# Designing a nanobody against a Shewanella DUF2384 protein

The target is a DUF2384 domain-containing protein from Shewanella sp. SG41-4: MTTKDEFDALLINHDDVKKEVLALFNGRCDVALEWLKETRPQLMGVSPSSIIDTDKQRVLDLIFQIKTGDIS

The starting nanobody, numbered sequentially: QVQLVESGGGLVQPGGSLRLSCVASGFTFDYYTENWFRQAPGKEREFVAGVIDANDETYYADSVKGRFTVSRDDAKNTVYLQMNSLKPEDTGVYYCKRQGILRDIYLWGQGTQVTVSS

Computed backbone of the complex, before any changes:
């Protein structure tokens, strides 16, 4: 499975998140996939990919916080 | 050594304009946001405006929409905040912050004072 195939499969029902993460990384799905798979302190130590299907709003909120520099 | 240095602050009358600069030197992040914050005496630091490195998409606090404009000049490694129609409520120390997106790393500038008074 290619990186693009994995990225597309992960976000098949999440066009909103897909649009947002690609915008953060200049359309680079390889870098976006890395971001989605890494555990994040802002998500209590889980990855965006692990909660995308059950709590997508937390992922969208994190992206907004990154855009506005409201994380640490 | 990486630094952000703000400049362009000053004393201005209500209705006036100022242009702030945030110059980055040294190592830079691969993917980042750059944001302007301000802090008035006795208040918490608040978001003003920001830009995404990758696509130049901009964001503004409601209190400054239509009056402030953020822009980038990549050749000078500088982010600007053009402030028009200034009000006394815009008074404060303005800071730039560069936030890594892929890595949870960030850098603050030291701030520049903006005073809007008659």

All structures and binding outcomes here are computed predictions, not laboratory measurements.

## Design 1

Q: Is I52V predicted to make a stronger binder, make a weaker one, or change nothing?

A: A stronger binder. In CDR2, valine packs against target L24 and K67 just as isoleucine does. The smaller side chain may fit more comfortably, though the contacts show no reason. This design becomes the reference.

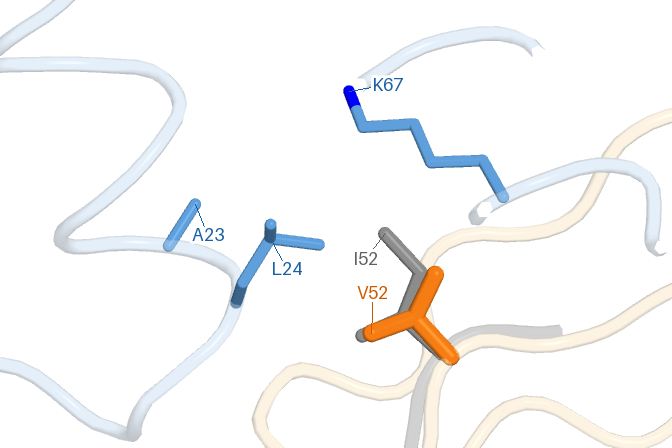
I52V near target A23, L24 and K67, with the old side chain gray, the new one orange and target residues blue. Only one of the repeated predictions is pictured each time, with dashes for its possible hydrogen bonds; the text counts only contacts that most of the models share.

## Design 2

Q: Could N35E tighten the predicted hold on the target?

A: No, it loosens it greatly. In the reference, N35 of CDR1 rests against target T68; with glutamate, no reliable complex emerges. A longer, charged side chain is probably hard to bury there. N35 stays.

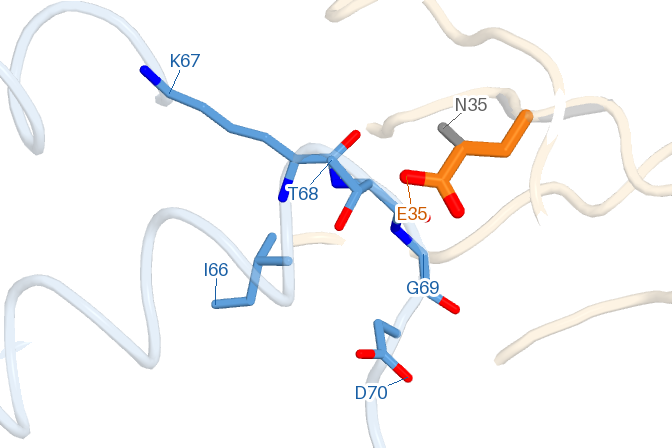
N35E, overlaid on the earlier pose, near target K67, T68 and G69.

## Design 3

Q: Is the Y31H variant a weaker or stronger predicted partner?

A: Weaker, it appears. Histidine keeps this CDR1 position's packing against target F25 and V31 but loses tyrosine's hydrogen bond to target R28, perhaps for lack of reach. Binder N55 gains a bond to the backbone of target A23, evidently too little to compensate. Y31 stays.

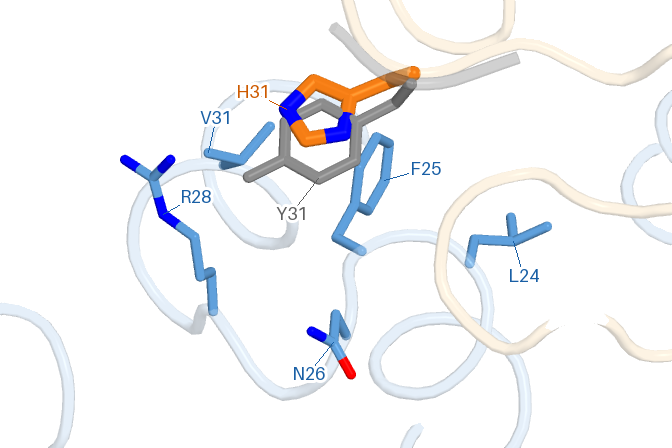
Y31H near target F25, R28 and V31.

## Design 4

Q: Is modelled complex formation favoured or disfavoured by Y31E with L102G?

A: Strongly disfavoured. No dependable binding mode remains. In the reference, both binder residues cover target F25 and V31, and L102 of CDR3 also reaches target E34 and W35. Stripping that hydrophobic cover is a likely cause, but the edits cannot be judged separately. Neither is kept.

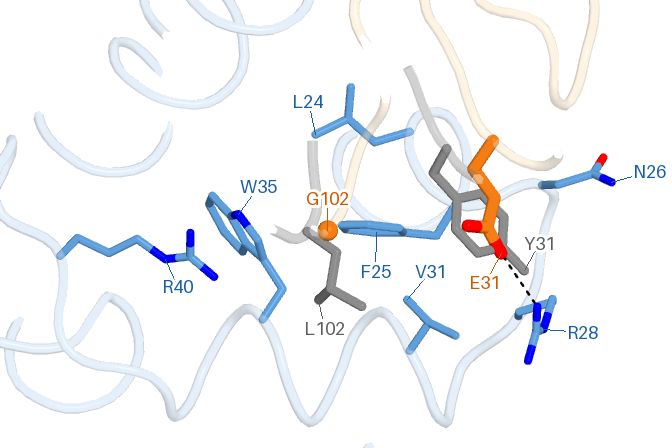
Y31E and L102G near target F25, R28, V31 and W35.

## Design 5

Q: Do T33M and R103Y together predict stronger, weaker or unchanged binding?

A: Weaker binding. In CDR1, methionine still touches target I66 and K67 but loses threonine's hydrogen bond to the I66 backbone. In CDR3, Y103 bonds to target E34, whereas arginine had no steady partner.

Binder N35 trades packing on target T68 for a bond to the K67 backbone, and binder K97 loses its bond to target G69. Methionine may crowd this region, but either edit could be responsible. Both are dropped.

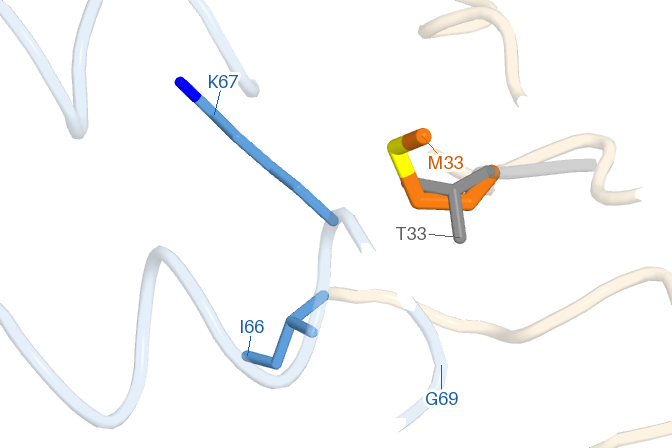
T33M near target I66, K67 and G69.

## Design 6

Q: Could T33V give the binder a tighter hold in the model?

A: Yes, a tighter hold. Valine also gives up the bond to target I66, while still packing against I66 and K67. Nearby, binder N35 gains hydrogen bonds to the backbone of target K67 and G69. A nonpolar side chain of threonine's size seems to suit this spot. This is the new reference.

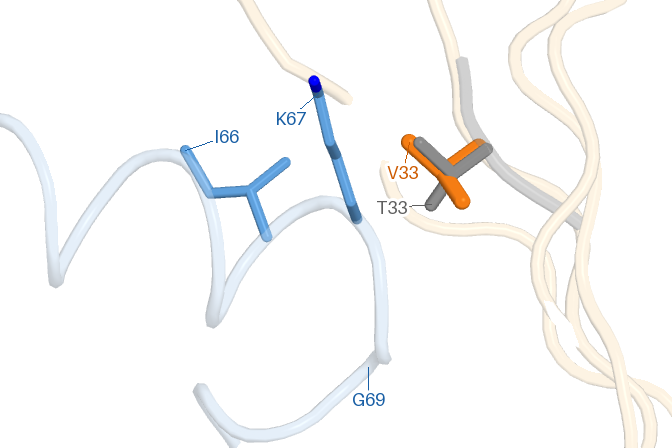
T33V near target I66, K67 and G69.

## Design 7

Q: Is Y106F expected to make a weaker or stronger partner?

A: Apparently neither. This CDR3 tyrosine has no lasting target contact in the reference, and phenylalanine only grazes target S72, so the hydroxyl seems to matter little. Y106 stays.

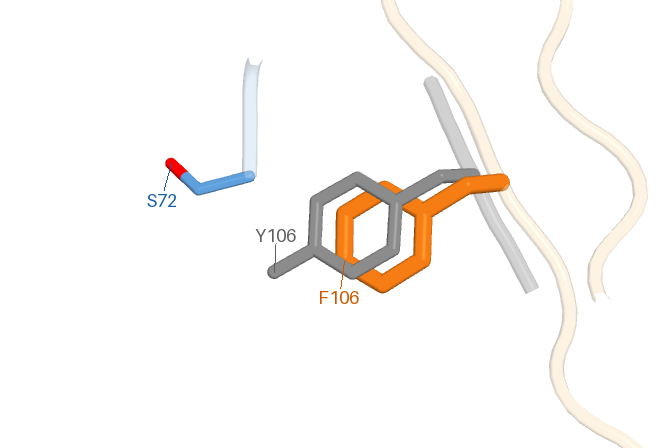
Y106F near target S72.

## Design 8

Q: Does Q99R favour or disfavour the predicted complex?

A: It disfavours it. In CDR3, glutamine lies against target I71, while arginine packs against target I66 and forms a salt bridge with target D70. Binder F37 picks up target I71, and binder Y106 bonds to target Q42 and D70. The added contacts do not explain the decline; burying a charge beside isoleucines may cost more than they repay. The edit is dropped.

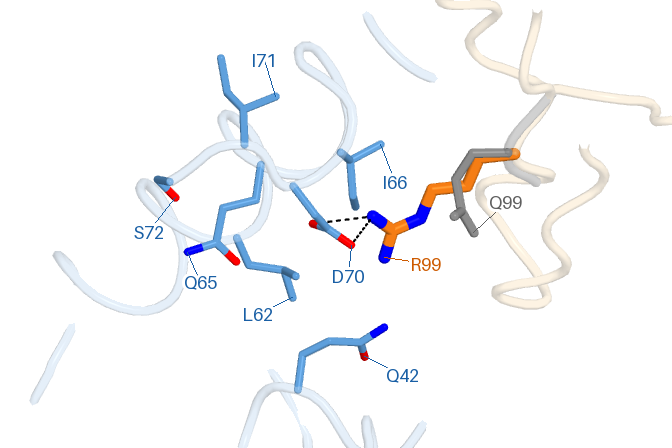
Q99R near target I66, D70 and I71.

## Design 9

Q: Does L102N count as stronger, weaker or unchanged in predicted binding?

A: Weaker. Leucine packs against target V31, E34 and W35, and its backbone bonds to target R40. Asparagine touches only target F25, and binder V33 loses contact with target K67. A polar amide probably covers this largely hydrophobic patch poorly. L102 stays.

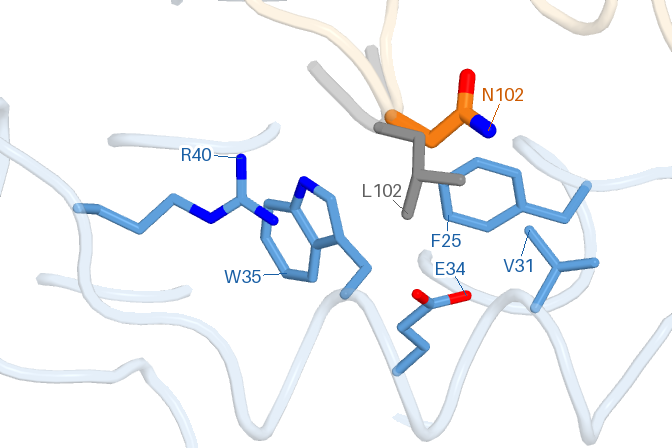
L102N near target F25, V31, E34, W35 and R40.

## Design 10

Q: Could Q99F tighten the computed hold on the target?

A: Yes, it tightens it. Phenylalanine spans target I66 and I71, where glutamine reaches only I71, and a nonpolar ring plausibly suits both. Binder K97 gains a bond to the target's I71 backbone and binder I101 reaches target W35, although binder L102 lets go of target E34 and R40. This design becomes the reference.

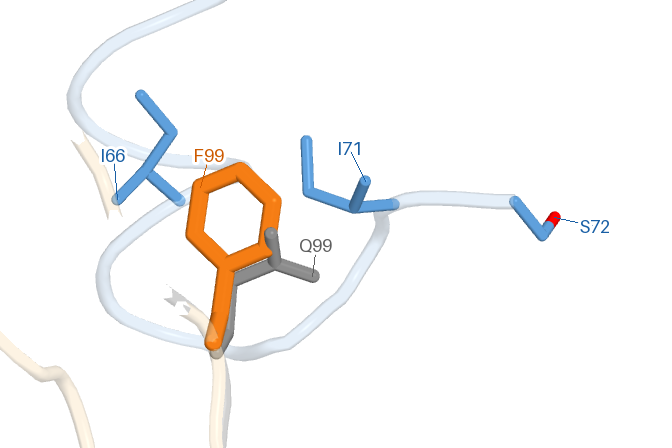
Q99F near target I66, I71 and S72.

## Design 11

Q: Is the D53S variant a weaker or stronger partner in the model?

A: Neither, it seems. At this CDR2 position, neither side chain steadily touches the target. Binder L102 regains its backbone bond to target R40 while binder I101 loses target W35, with no evident net effect. D53 stays.

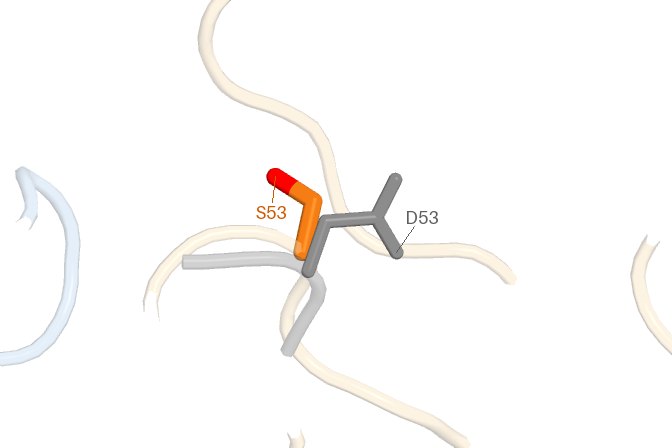
D53S, with no target residue close enough to draw.

## Design 12

Q: Is complex formation predicted to be favoured or disfavoured by V33P?

A: Heavily disfavoured. Valine sits against target I66 and K67, but proline yields no trustworthy complex. Proline is also small and nonpolar, yet it restricts the backbone and lacks an amide hydrogen, so it may distort CDR1. V33 stays.

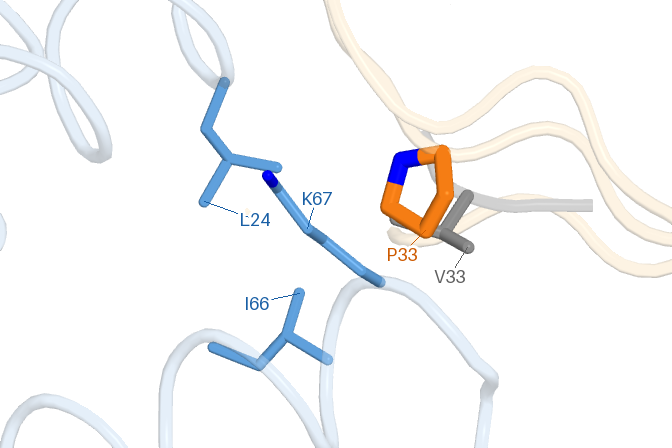
V33P near target L24, I66 and K67.

## Design 13

Q: Where does V33W fall in predicted binding: stronger, weaker or unchanged?

A: Far weaker. The model again finds no convincing arrangement. Tryptophan is probably too bulky for the space valine fills against target I66 and K67, so hydrophobicity alone seems insufficient. The reference stands.

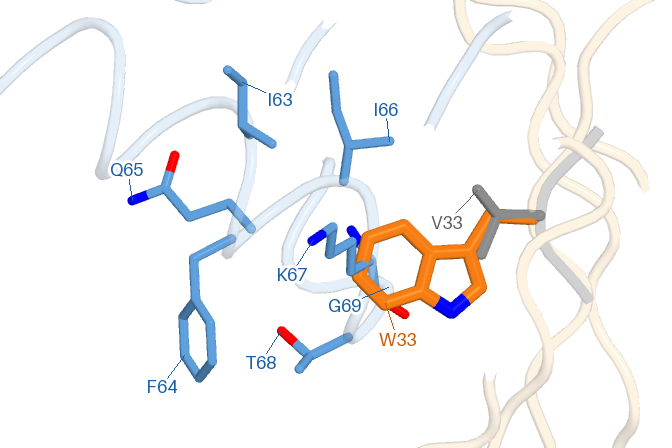
V33W, overlaid on the earlier pose, near target I66, K67 and T68.

## Design 14

Q: Could N55S give a tighter predicted hold?

A: No, the hold stays similar. In CDR2, serine packs against target A23, which asparagine only brushes, and binder V52 regains contact with target K67. These gains seem too minor to matter. N55 stays.

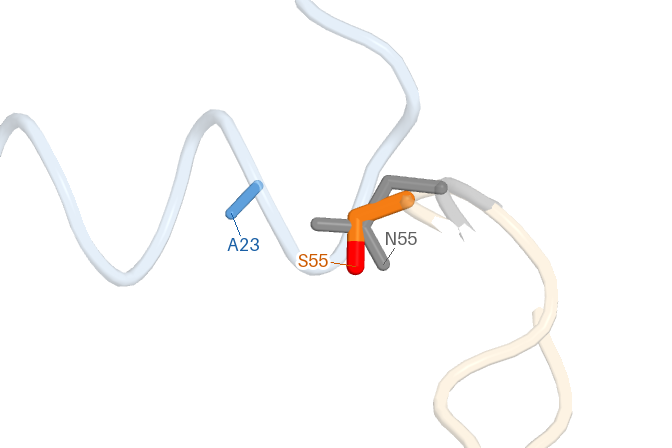
N55S near target A23.

## Design 15

Q: Do R103S and I105D together make a weaker or stronger predicted partner?

A: Stronger, it appears. Neither CDR3 position holds a steady target contact before or after, so direct contacts cannot explain the gain. The pair might alter the loop's shape or its charge near target R40, and neither edit can be credited alone. Both enter the reference.

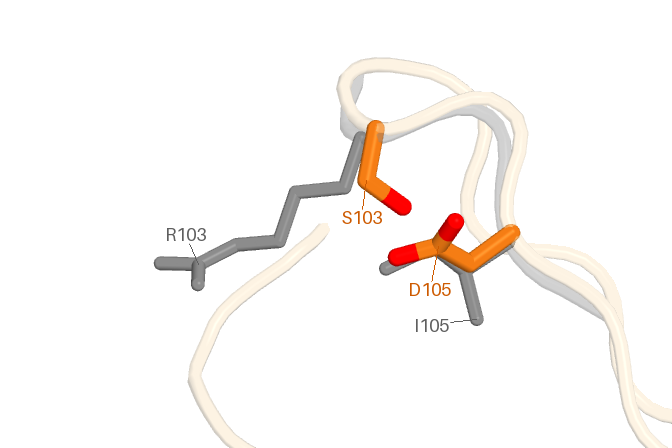
R103S and I105D, with no target residue close enough to draw.

## Design 16

Q: Is the modelled complex favoured or disfavoured by V52I with F99R?

A: Strongly disfavoured. Isoleucine adds target K67 to valine's contact with L24, while arginine keeps target I66 but loses I71. Binder F37 picks up target I71, and binder K97 shifts its bond from the target's I71 backbone to that of D70. Binder I101 and D104 lose target W35 and P41, respectively.

Isoleucine at 52 and arginine at 99 each fared worse in earlier comparisons, so both may contribute. Neither is kept.

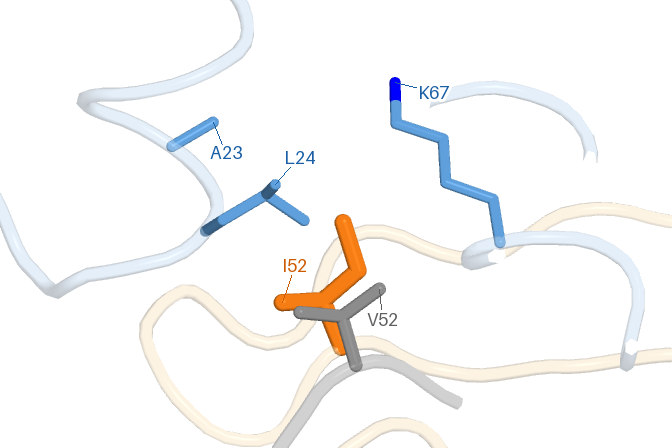
V52I near target A23, L24 and K67.

## The resulting nanobody

Design 15 is the best overall, carrying T33V, I52V, Q99F, R103S and I105D. Its predicted binding is far better than the starting nanobody's, and its interface is modelled with confidence.

Its sequence: QVQLVESGGGLVQPGGSLRLSCVASGFTFDYYVENWFRQAPGKEREFVAGVVDANDETYYADSVKGRFTVSRDDAKNTVYLQMNSLKPEDTGVYYCKRFGILSDDYLWGQGTQVTVSS

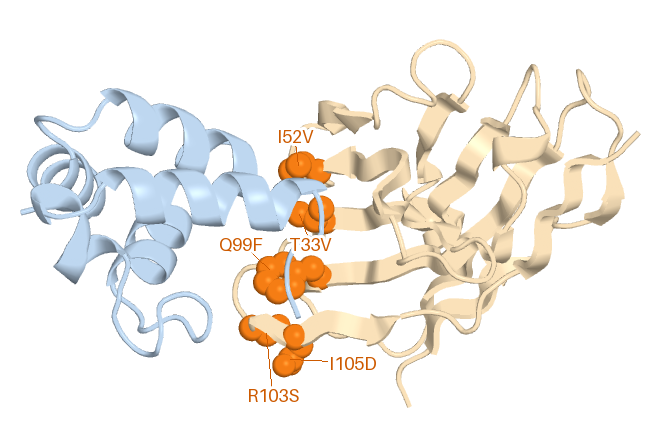
The final complex, with the target pale blue, the binder pale orange and side chains changed from the start as orange spheres.

## What does this target want from a binder?

The predictions favour hydrophobic cover on two patches. Binder Y31, I101 and L102 together cover target F25, V31 and W35, with tyrosine preferred to histidine at 31 and leucine to asparagine at 102. Around target L24, I66, K67 and I71, they favour compact valines at binder positions 33 and 52 and phenylalanine at 99.

Polar contacts complete the modelled interface. Binder N35 and K97 bond to the target backbone at K67, G69 and I71, binder Y59 bonds to target K67, and binder D104 forms a salt bridge with target R40. Of these binder positions, only 35 is varied here. Serine at 103 and aspartate at 105 are favoured as a pair, despite lacking steady contacts.

The predictions argue against proline or tryptophan at 33, glutamate at 35, arginine at 99, and removing the hydrophobic side chains at 31 and 102 together. Extra contacts alone are a poor guide; side chains that match the size and polarity of their surroundings tend to fare better.